The target is a SprT-like domain-containing protein from Fipvunavirus, and the sequence used may be just one domain of it. Its site is a largely hydrophobic surface formed by helices and neighbouring loops.

Target sequence: MFYKKIHRLPIYDSHLFQVIVGDETDKINKAINQNQEDYFASCWRNSHGPRRLKCITIVLDPTDKNNLITAGIIAHECIHAKNMLFEKIGFKPKVDNDEAEAYFMEYLVNYVTDFVNKVREKEATLKDKKDGDTRE

Starting binder, a 120-residue nanobody: QVKLQQSGGGLVQPGGSLRLSCAASESVFRVMTEGWYRQAPGNQRELVATIFLGVVTHYADSVKGRFTISRDNAKNTVYLQMNNLEPGDTAVYYCNLNLFAPPPGIDEYWGQGTQVTVSS

Computed backbone of the complex, before any changes:
Amino acid sequence: MFYKKIHRLPIYDSHLFQVIVGDETDKINKAINQNQEDYFASCWRNSHGPRRLKCITIVLDPTDKNNLITAGIIAHECIHAKNMLFEKIGFKPKVDNDEAEAYFMEYLVNYVTDFVNKVREKEATLKDKKDGDTRE
Amino acid sequence: QVKLQQSGGGLVQPGGSLRLSCAASESVFRVMTEGWYRQAPGNQRELVATIFLGVVTHYADSVKGRFTISRDNAKNTVYLQMNNLEPGDTAVYYCNLNLFAPPPGIDEYWGQGTQVTVSS
């Protein structure tokens, strides 16, 4: 499987936030300009498209039998994405004034979770069609 | 529903100054981005200045050092201080507010626009 969703953050310089859900390593490598042998859960800085726009990409592989995509895994990658963005723009979070950071994390986690759930629903439908087609 | 009310535009000579205001109709929470955009006749709307997460400011190259974005939390108002104005700054200026929202995630609001004219 190979699914992706991309979103422009409404900040200067059009930072893109991308989520890839899948196990097709060659397509993932091409999409984020990497040369990995496999993926499970990771966060990357990459250039997107012919304009080479700044992009932060979370990659999640839900097909691994031994490793589940949990809320904890999603949160783990989202904190990397947040820190990559904050480093790029020079935002330094403060422990005693963290409400804006908390809203941004809530947004990232909800965005990734919603997309993962949509992919799960689509894959369940495709599996039902294949099982029906292969009957006898 | 949030409404954005703009004020402070007008006609000014080159080298002059103006301050634009953008007041939200209610206290806003979950703010991702506040900003100012402008549009001259025949052009696309372009970014002028933003505040991200209430602290990180950014400016278009054409206005750096001349314009300052700021916020007054008590008045729920965002300002654009425009100094050393040039004829090329002539445009309708719009304030913009992006709030975090439930998935798929951003509610966007625009002010009504304020004309700024820089002319000798």
């Amino acid at each position: 499987m190979f699914y992706k969703k991309i979103h422009r953050l409404p900040i200067y310089d059009s930072h893109l936030f991308q989520v890839i859900v899948g196990d097709e390593t060659d397509k993932i490598n091409k999409a984020i300009n990497q040369n990995q042998e496999d993926y499970f859960a990771s966060c990357w800085r990459n250039s997107h498209g012919p304009r080479r726009l700044k992009c932060i990409t979370i990659v999640l592989d839900p097909t691994d039998k031994n490793n589940l995509i949990t809320a904890g895994i999603i949160a783990h990658e989202c904190i990397h994405a947040k820190n990559m963005l904050f480093e790029k723009i020079g935002f330094k979070p403060k422990v005693d004034n963290d409400e804006a950071e908390a809203y941004f994390m809530e947004y990232l986690v909800n965005y990734v979770t919603d997309f993962v759930n949509k992919v799960r629903e689509k894959e369940a439908t495709l599996k039902d069609k294949k099982d029906g087609d292969t009957r006898e | 529903q949030v409404k954005l009310q703009q004020s402070g535009g007008g006609l000014v000579q080159p080298g002059g100054s103006l301050r634009l205001s953008c007041a939200a109709s209610e206290s806003v929470f979950r703010v991702m981005t506040e900003g100012w955009y402008r549009q001259a006749p025949g052009n696309q709307r372009e970014l002028v200045a933003t505040i991200f997460l209430g602290v990180v400011t950014h400016y278009a190259d054409s206005v750096k050092g001349r314009f300052t974005i700021s916020r007054d939390n008590a008045k729920n108002t965002v300002y654009l201080q425009m100094n050393n104005l040039e004829p090329g700054d002539t445009a309708v200026y719009y304030c913009n507010l992006n709030l975090f929202a439930p998935p798929p995630g951003i509610d966007e609001y625009w002010g009504q626009g304020t004309q700024v004219t820089v002319s000798s």

Numbering runs sequentially along each chain, with no antibody scheme. The nanobody's binding loops, CDR1 to CDR3, meet the target's Leu9 to Tyr12 loop, a nonpolar patch around Phe86 and Phe91, and a helical face from Ala100 to Asp114. Each step mutates the running best and is compared with it. All structures, and every gain, loss or tie, are computed rather than measured.

The first step is Leu53Phe in CDR2, and the modelled interaction gets stronger. Leucine lies against the target's Phe86, Ala100 and Phe104, while phenylalanine also reaches Ile89 and Phe91. The broader ring probably fills this aromatic patch better, although the binder's Phe52 loses touch with target Phe104. The mutation is kept.

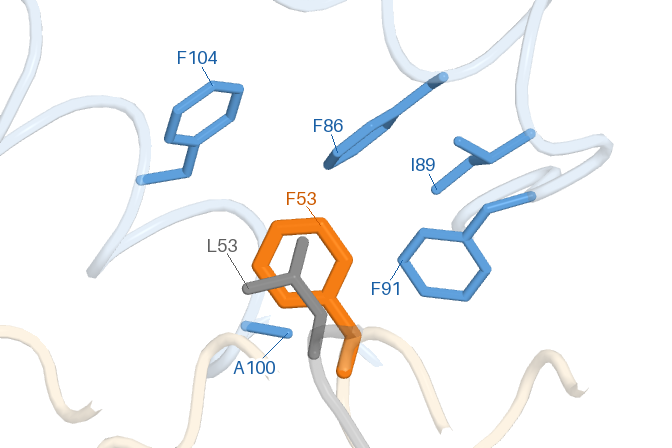
Leu53Phe among target Phe86, Ile89, Phe91, Ala100 and Phe104, with the old side chain gray, the new one orange and the target's residues blue. Here and below, any dashes link polar atoms that lie close in one sampled model; some don't hold up in repeat predictions, and the text doesn't count them.

His58Asn, also in CDR2, scores about level with the running best and is not kept. Either side chain rests on the target's Tyr12, suggesting that this contact does not require a ring.

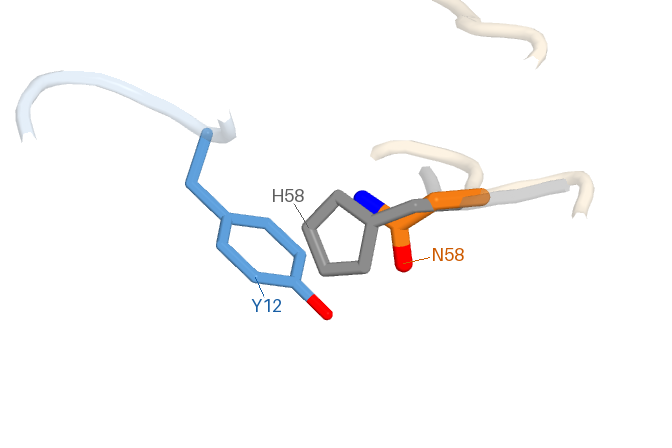
His58Asn beside target Tyr12.

With Phe52Arg in CDR2, the design ranks far lower. Phenylalanine sits against the target's Ile11 and Ile89, whereas the mutant cannot be placed reliably on the target. Burying a charge among nonpolar side chains is a plausible cause. Phe52 stays.

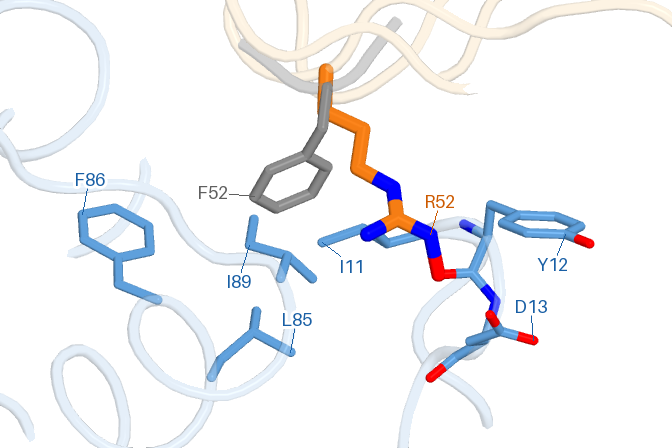
Phe52Arg with target Ile11, Tyr12, Asp13, Leu85, Phe86 and Ile89.

Asn98Gln in CDR3 scores far below the running best and is dropped. Asparagine touches the target's Pro10, and with glutamine no trustworthy arrangement of the complex emerges. Both carry an amide, so the extra length may be the difficulty.

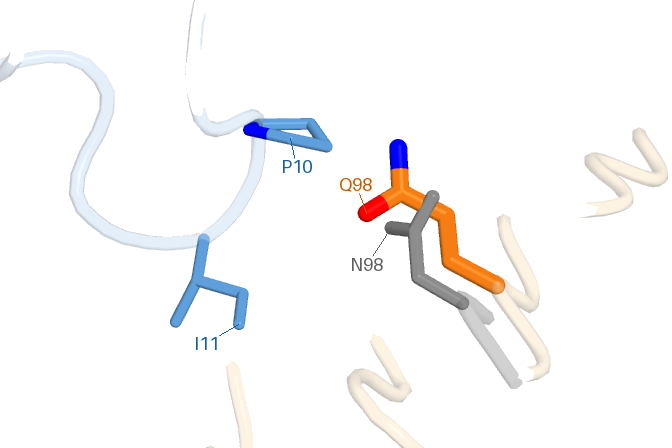
Asn98Gln near target Pro10 and Ile11.

Gly105Arg in CDR3 leaves the ranking essentially unchanged. Arginine, like glycine, only grazes the target's Tyr107, so the position appears peripheral. An added contact between binder Pro103 and target Glu106 brings no evident benefit, and Gly105 remains.

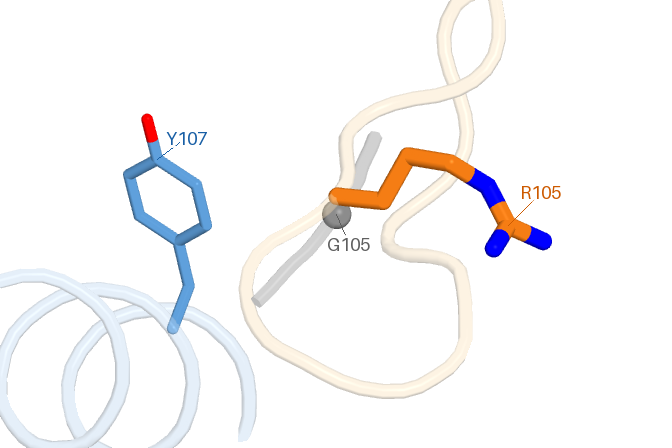
Gly105Arg next to target Tyr107.

The next step is Phe53Ile, and the modelled interface deteriorates. Isoleucine holds on to the target's Phe86, Phe91 and Ala100 but gives up Ile89 and Phe104. The shorter, branched side chain apparently cannot span the patch, and phenylalanine is retained.

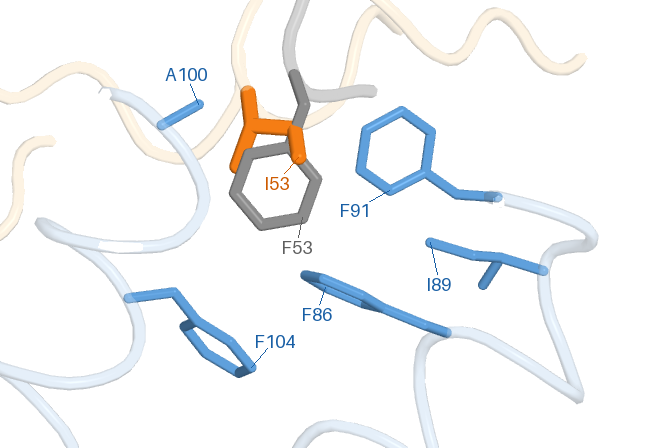
Phe53Ile facing target Phe86, Ile89, Phe91, Ala100 and Phe104.

Met32Thr/Thr33His/Val56Gln, spanning CDR1 and CDR2, ranks far lower and is discarded. In the running best, Met32 contacts the target's Pro10 and Ile11, Thr33 hydrogen-bonds to the backbone of that proline, and Val56 leans on target Phe91. The mutant has no dependable placement. Making two nonpolar side chains polar could hurt, as could enlarging the threonine, but this step cannot separate the effects.

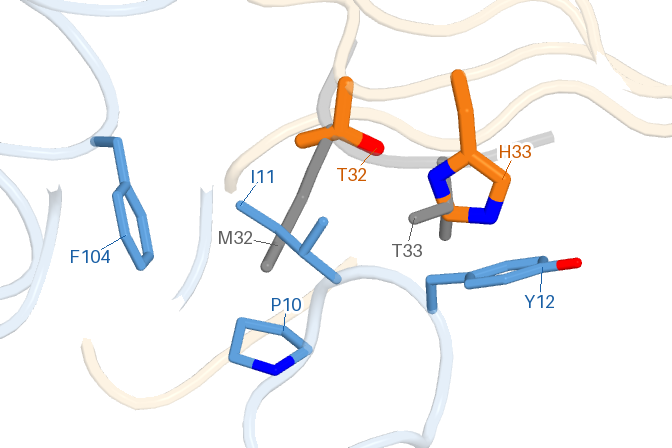
Met32Thr/Thr33His with target Pro10, Ile11, Tyr12 and Phe104.

With Pro104Asn in CDR3, the modelled interface improves. Proline lies against the target's Asn110, Tyr111 and Asp114. Asparagine still touches the first two and forms a hydrogen bond to Asp114, while the binder's Pro103 gains a backbone hydrogen bond to target Asn110. An amide seems to suit this more polar end of the helix, since it can donate hydrogen bonds and proline cannot. Asn104 is carried forward.

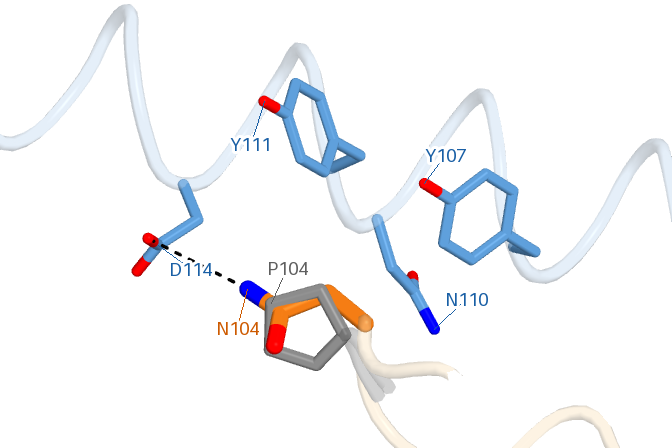
Pro104Asn alongside target Tyr107, Asn110, Tyr111 and Asp114.

Phe100Trp in CDR3 makes the modelled interaction much weaker and is set aside. Both residues touch the target's Tyr103, Phe104 and Tyr107, so the contacts alone do not explain the drop. The larger indole may fit poorly among these rings.

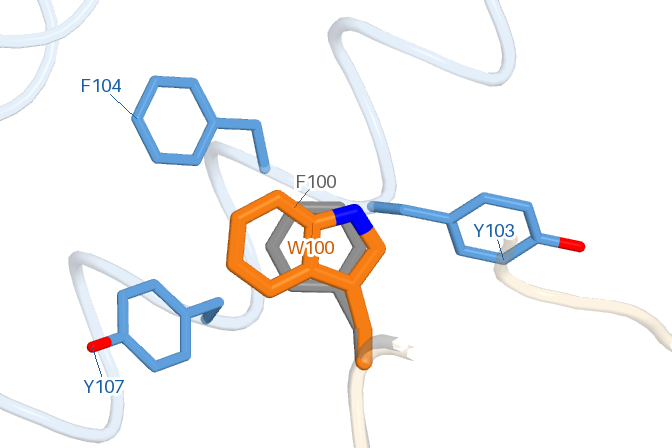
Phe100Trp against target Tyr103, Phe104 and Tyr107.

Phe53Ile, now made in the design carrying Asn104, again scores below the running best. Here phenylalanine reaches the target's Leu85, Ile89 and Phe104, all of which isoleucine misses. New contacts at other binder positions evidently do not compensate, and Phe53 stays.

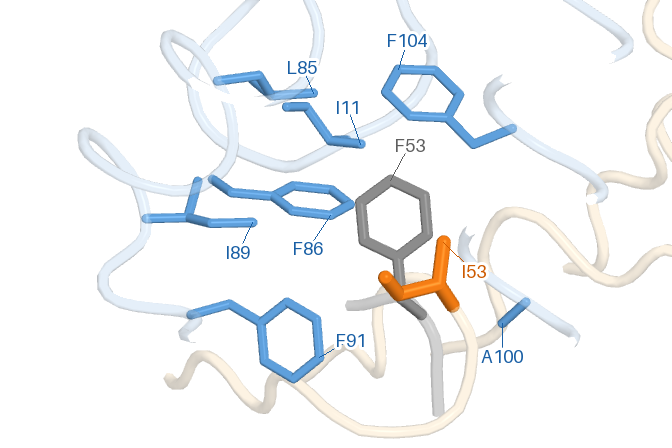
Phe53Ile with target Ile11, Leu85, Phe86, Ile89, Phe91, Ala100 and Phe104.

Phe100Ile ranks higher and becomes the running best. Isoleucine meets the same target residues as phenylalanine: Tyr103, Phe104 and Tyr107. The differences lie nearby, where binder Val31 gains a backbone hydrogen bond to target Tyr103, binder Phe53 reaches that same tyrosine, and binder Met32 meets target Phe104. Together with the tryptophan result, this suggests that less bulk at position 100 lets the other loops settle against the helix.

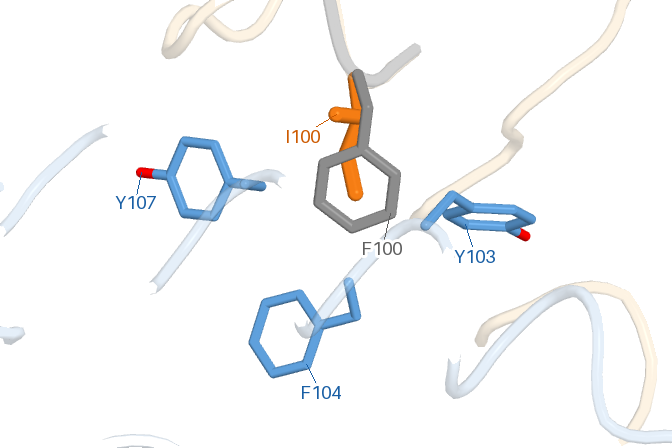
Phe100Ile beside target Tyr103, Phe104 and Tyr107.

Met32Phe in CDR1 scores about the same and is not adopted. Both side chains contact the target's Pro10, Ile11 and Phe104, and the ring trades Leu9 for Leu85. This looks like an even exchange of hydrophobic surface.

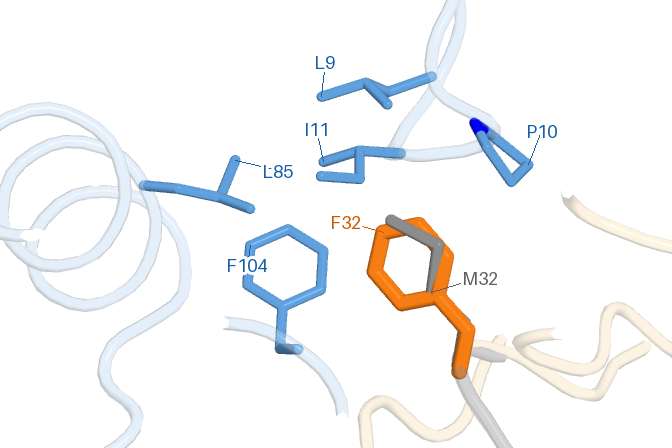
Met32Phe among target Leu9, Pro10, Ile11, Leu85 and Phe104.

After Thr33Leu in CDR1, the modelled interface deteriorates sharply. Leucine touches the target's Pro10 and Ile11, but it has no hydroxyl, and the hydrogen bond to the Pro10 backbone disappears. The binder's Val31 also loses its bond to target Tyr103, and Met32 parts from target Leu9 and Ile11. A small polar residue probably helps seat the whole loop, and Thr33 is retained.

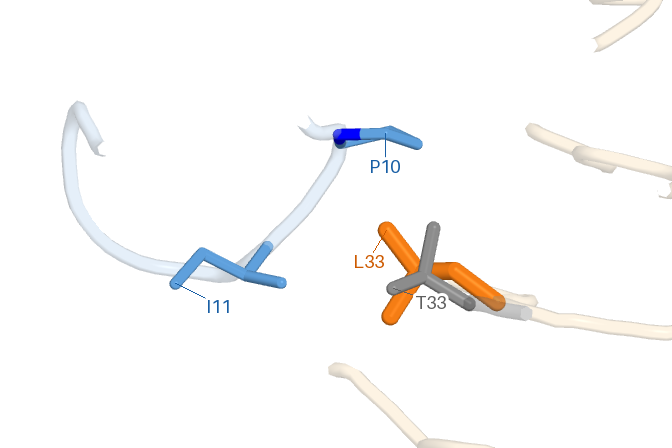
Thr33Leu next to target Pro10 and Ile11.

Phe53Leu, a return to the starting residue, ranks far lower and is rejected. Leucine no longer reaches the target's Ile89 or Tyr103, and CDR1 loses the same Val31 and Met32 contacts as in the previous step. The ring thus appears to support packing beyond its own patch.

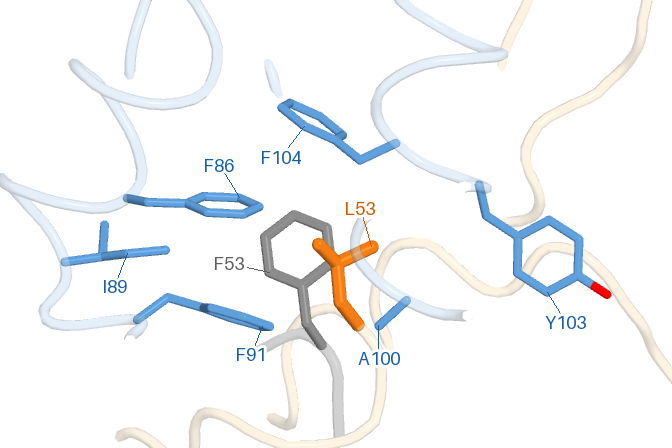
Phe53Leu with target Phe86, Ile89, Phe91, Ala100, Tyr103 and Phe104.

With Phe53Met, the modelled interaction gets much weaker. Methionine keeps the target's Ala100, Tyr103 and Phe104 but leaves Phe86, Ile89 and Phe91, and the same CDR1 contacts vanish. Since leucine and isoleucine also fall short, hydrophobicity alone seems insufficient, and the breadth of a flat ring probably matters. The running best is unchanged.

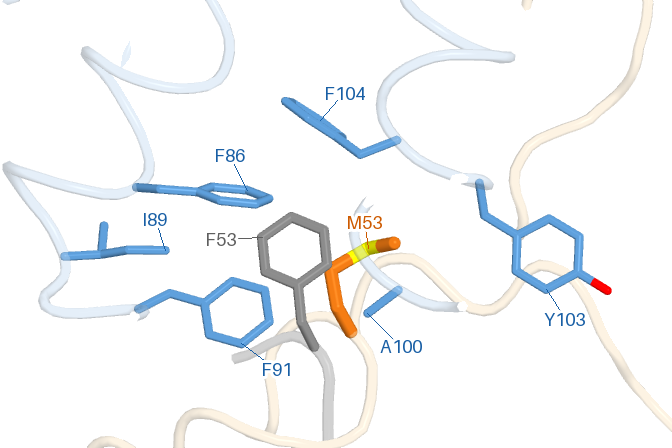
Phe53Met facing target Phe86, Ile89, Phe91, Ala100, Tyr103 and Phe104.

Met32Phe/Phe52Tyr/Pro102Tyr, with a mutation in each CDR, scores above the running best and is kept. Phe32 again exchanges the target's Leu9 for Leu85. Tyr52 preserves phenylalanine's contacts with target Ile11, Tyr12 and Ile89 and adds a hydrogen bond to the Tyr12 backbone. Tyr102 rests against target Glu106, which proline only brushes. Elsewhere, the binder's Thr33 gains packing against target Pro10, and its Val56 against target Gly90. Met32Phe is neutral on its own, which points toward the tyrosines or a combined effect, but no single mutation can be credited.

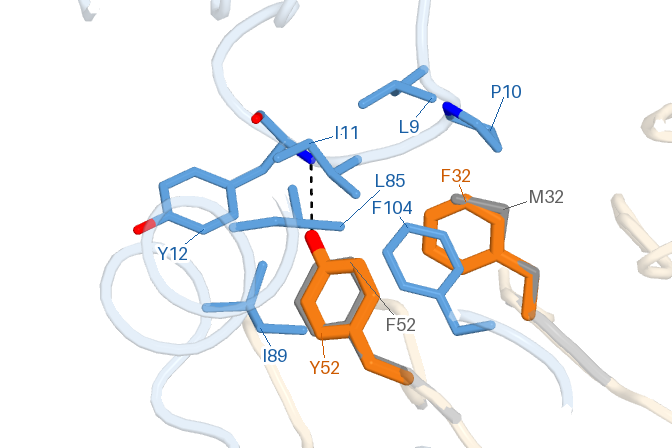
Met32Phe/Phe52Tyr with target Leu9, Pro10, Ile11, Tyr12, Leu85, Ile89 and Phe104.

The overall best design carries Met32Phe/Phe52Tyr/Leu53Phe/Phe100Ile/Pro102Tyr/Pro104Asn. It ranks far higher than the start, and its interface is predicted with confidence.

Final sequence: QVKLQQSGGGLVQPGGSLRLSCAASESVFRVFTEGWYRQAPGNQRELVATIYFGVVTHYADSVKGRFTISRDNAKNTVYLQMNNLEPGDTAVYYCNLNLIAYPNGIDEYWGQGTQVTVSS

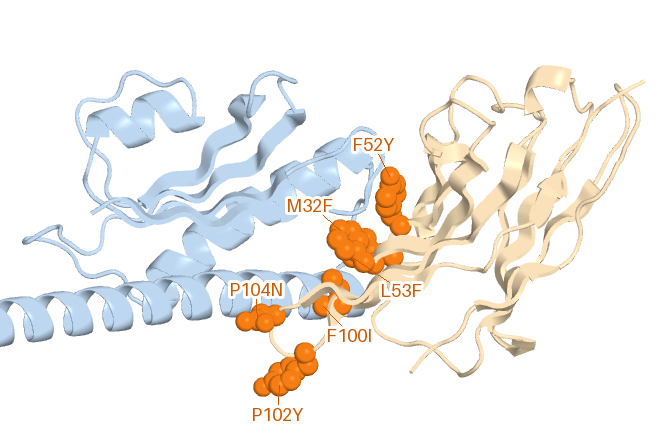
The whole final complex, with the target pale blue, the binder pale orange and side chains that differ from the start as orange spheres.

Against this target, the predictions favor a closely fitted hydrophobic centre with hydrogen bonds around it. The clearest preference is for phenylalanine at binder position 53, bridging from the target's Phe86, Ile89 and Phe91 to the helix at Tyr103 and Phe104. Binder position 52 suits an aromatic ring, and position 32 accepts methionine or phenylalanine. Position 100 does best with the more compact isoleucine, even though its partners are aromatic.

Near the target's Pro10, the predictions favor the binder's small polar Thr33 and Asn98, and near target Asn110 they favor asparagine at position 104. The hydrogen bonds seen earlier from Thr33 and Asn104 are not evident in the final model, so they remain tentative explanations. Positions 58 and 105 tolerate the one substitution tried at each. The changes to avoid are arginine at 52, leucine, isoleucine or methionine at 53, tryptophan at 100, and larger side chains at 33 or 98.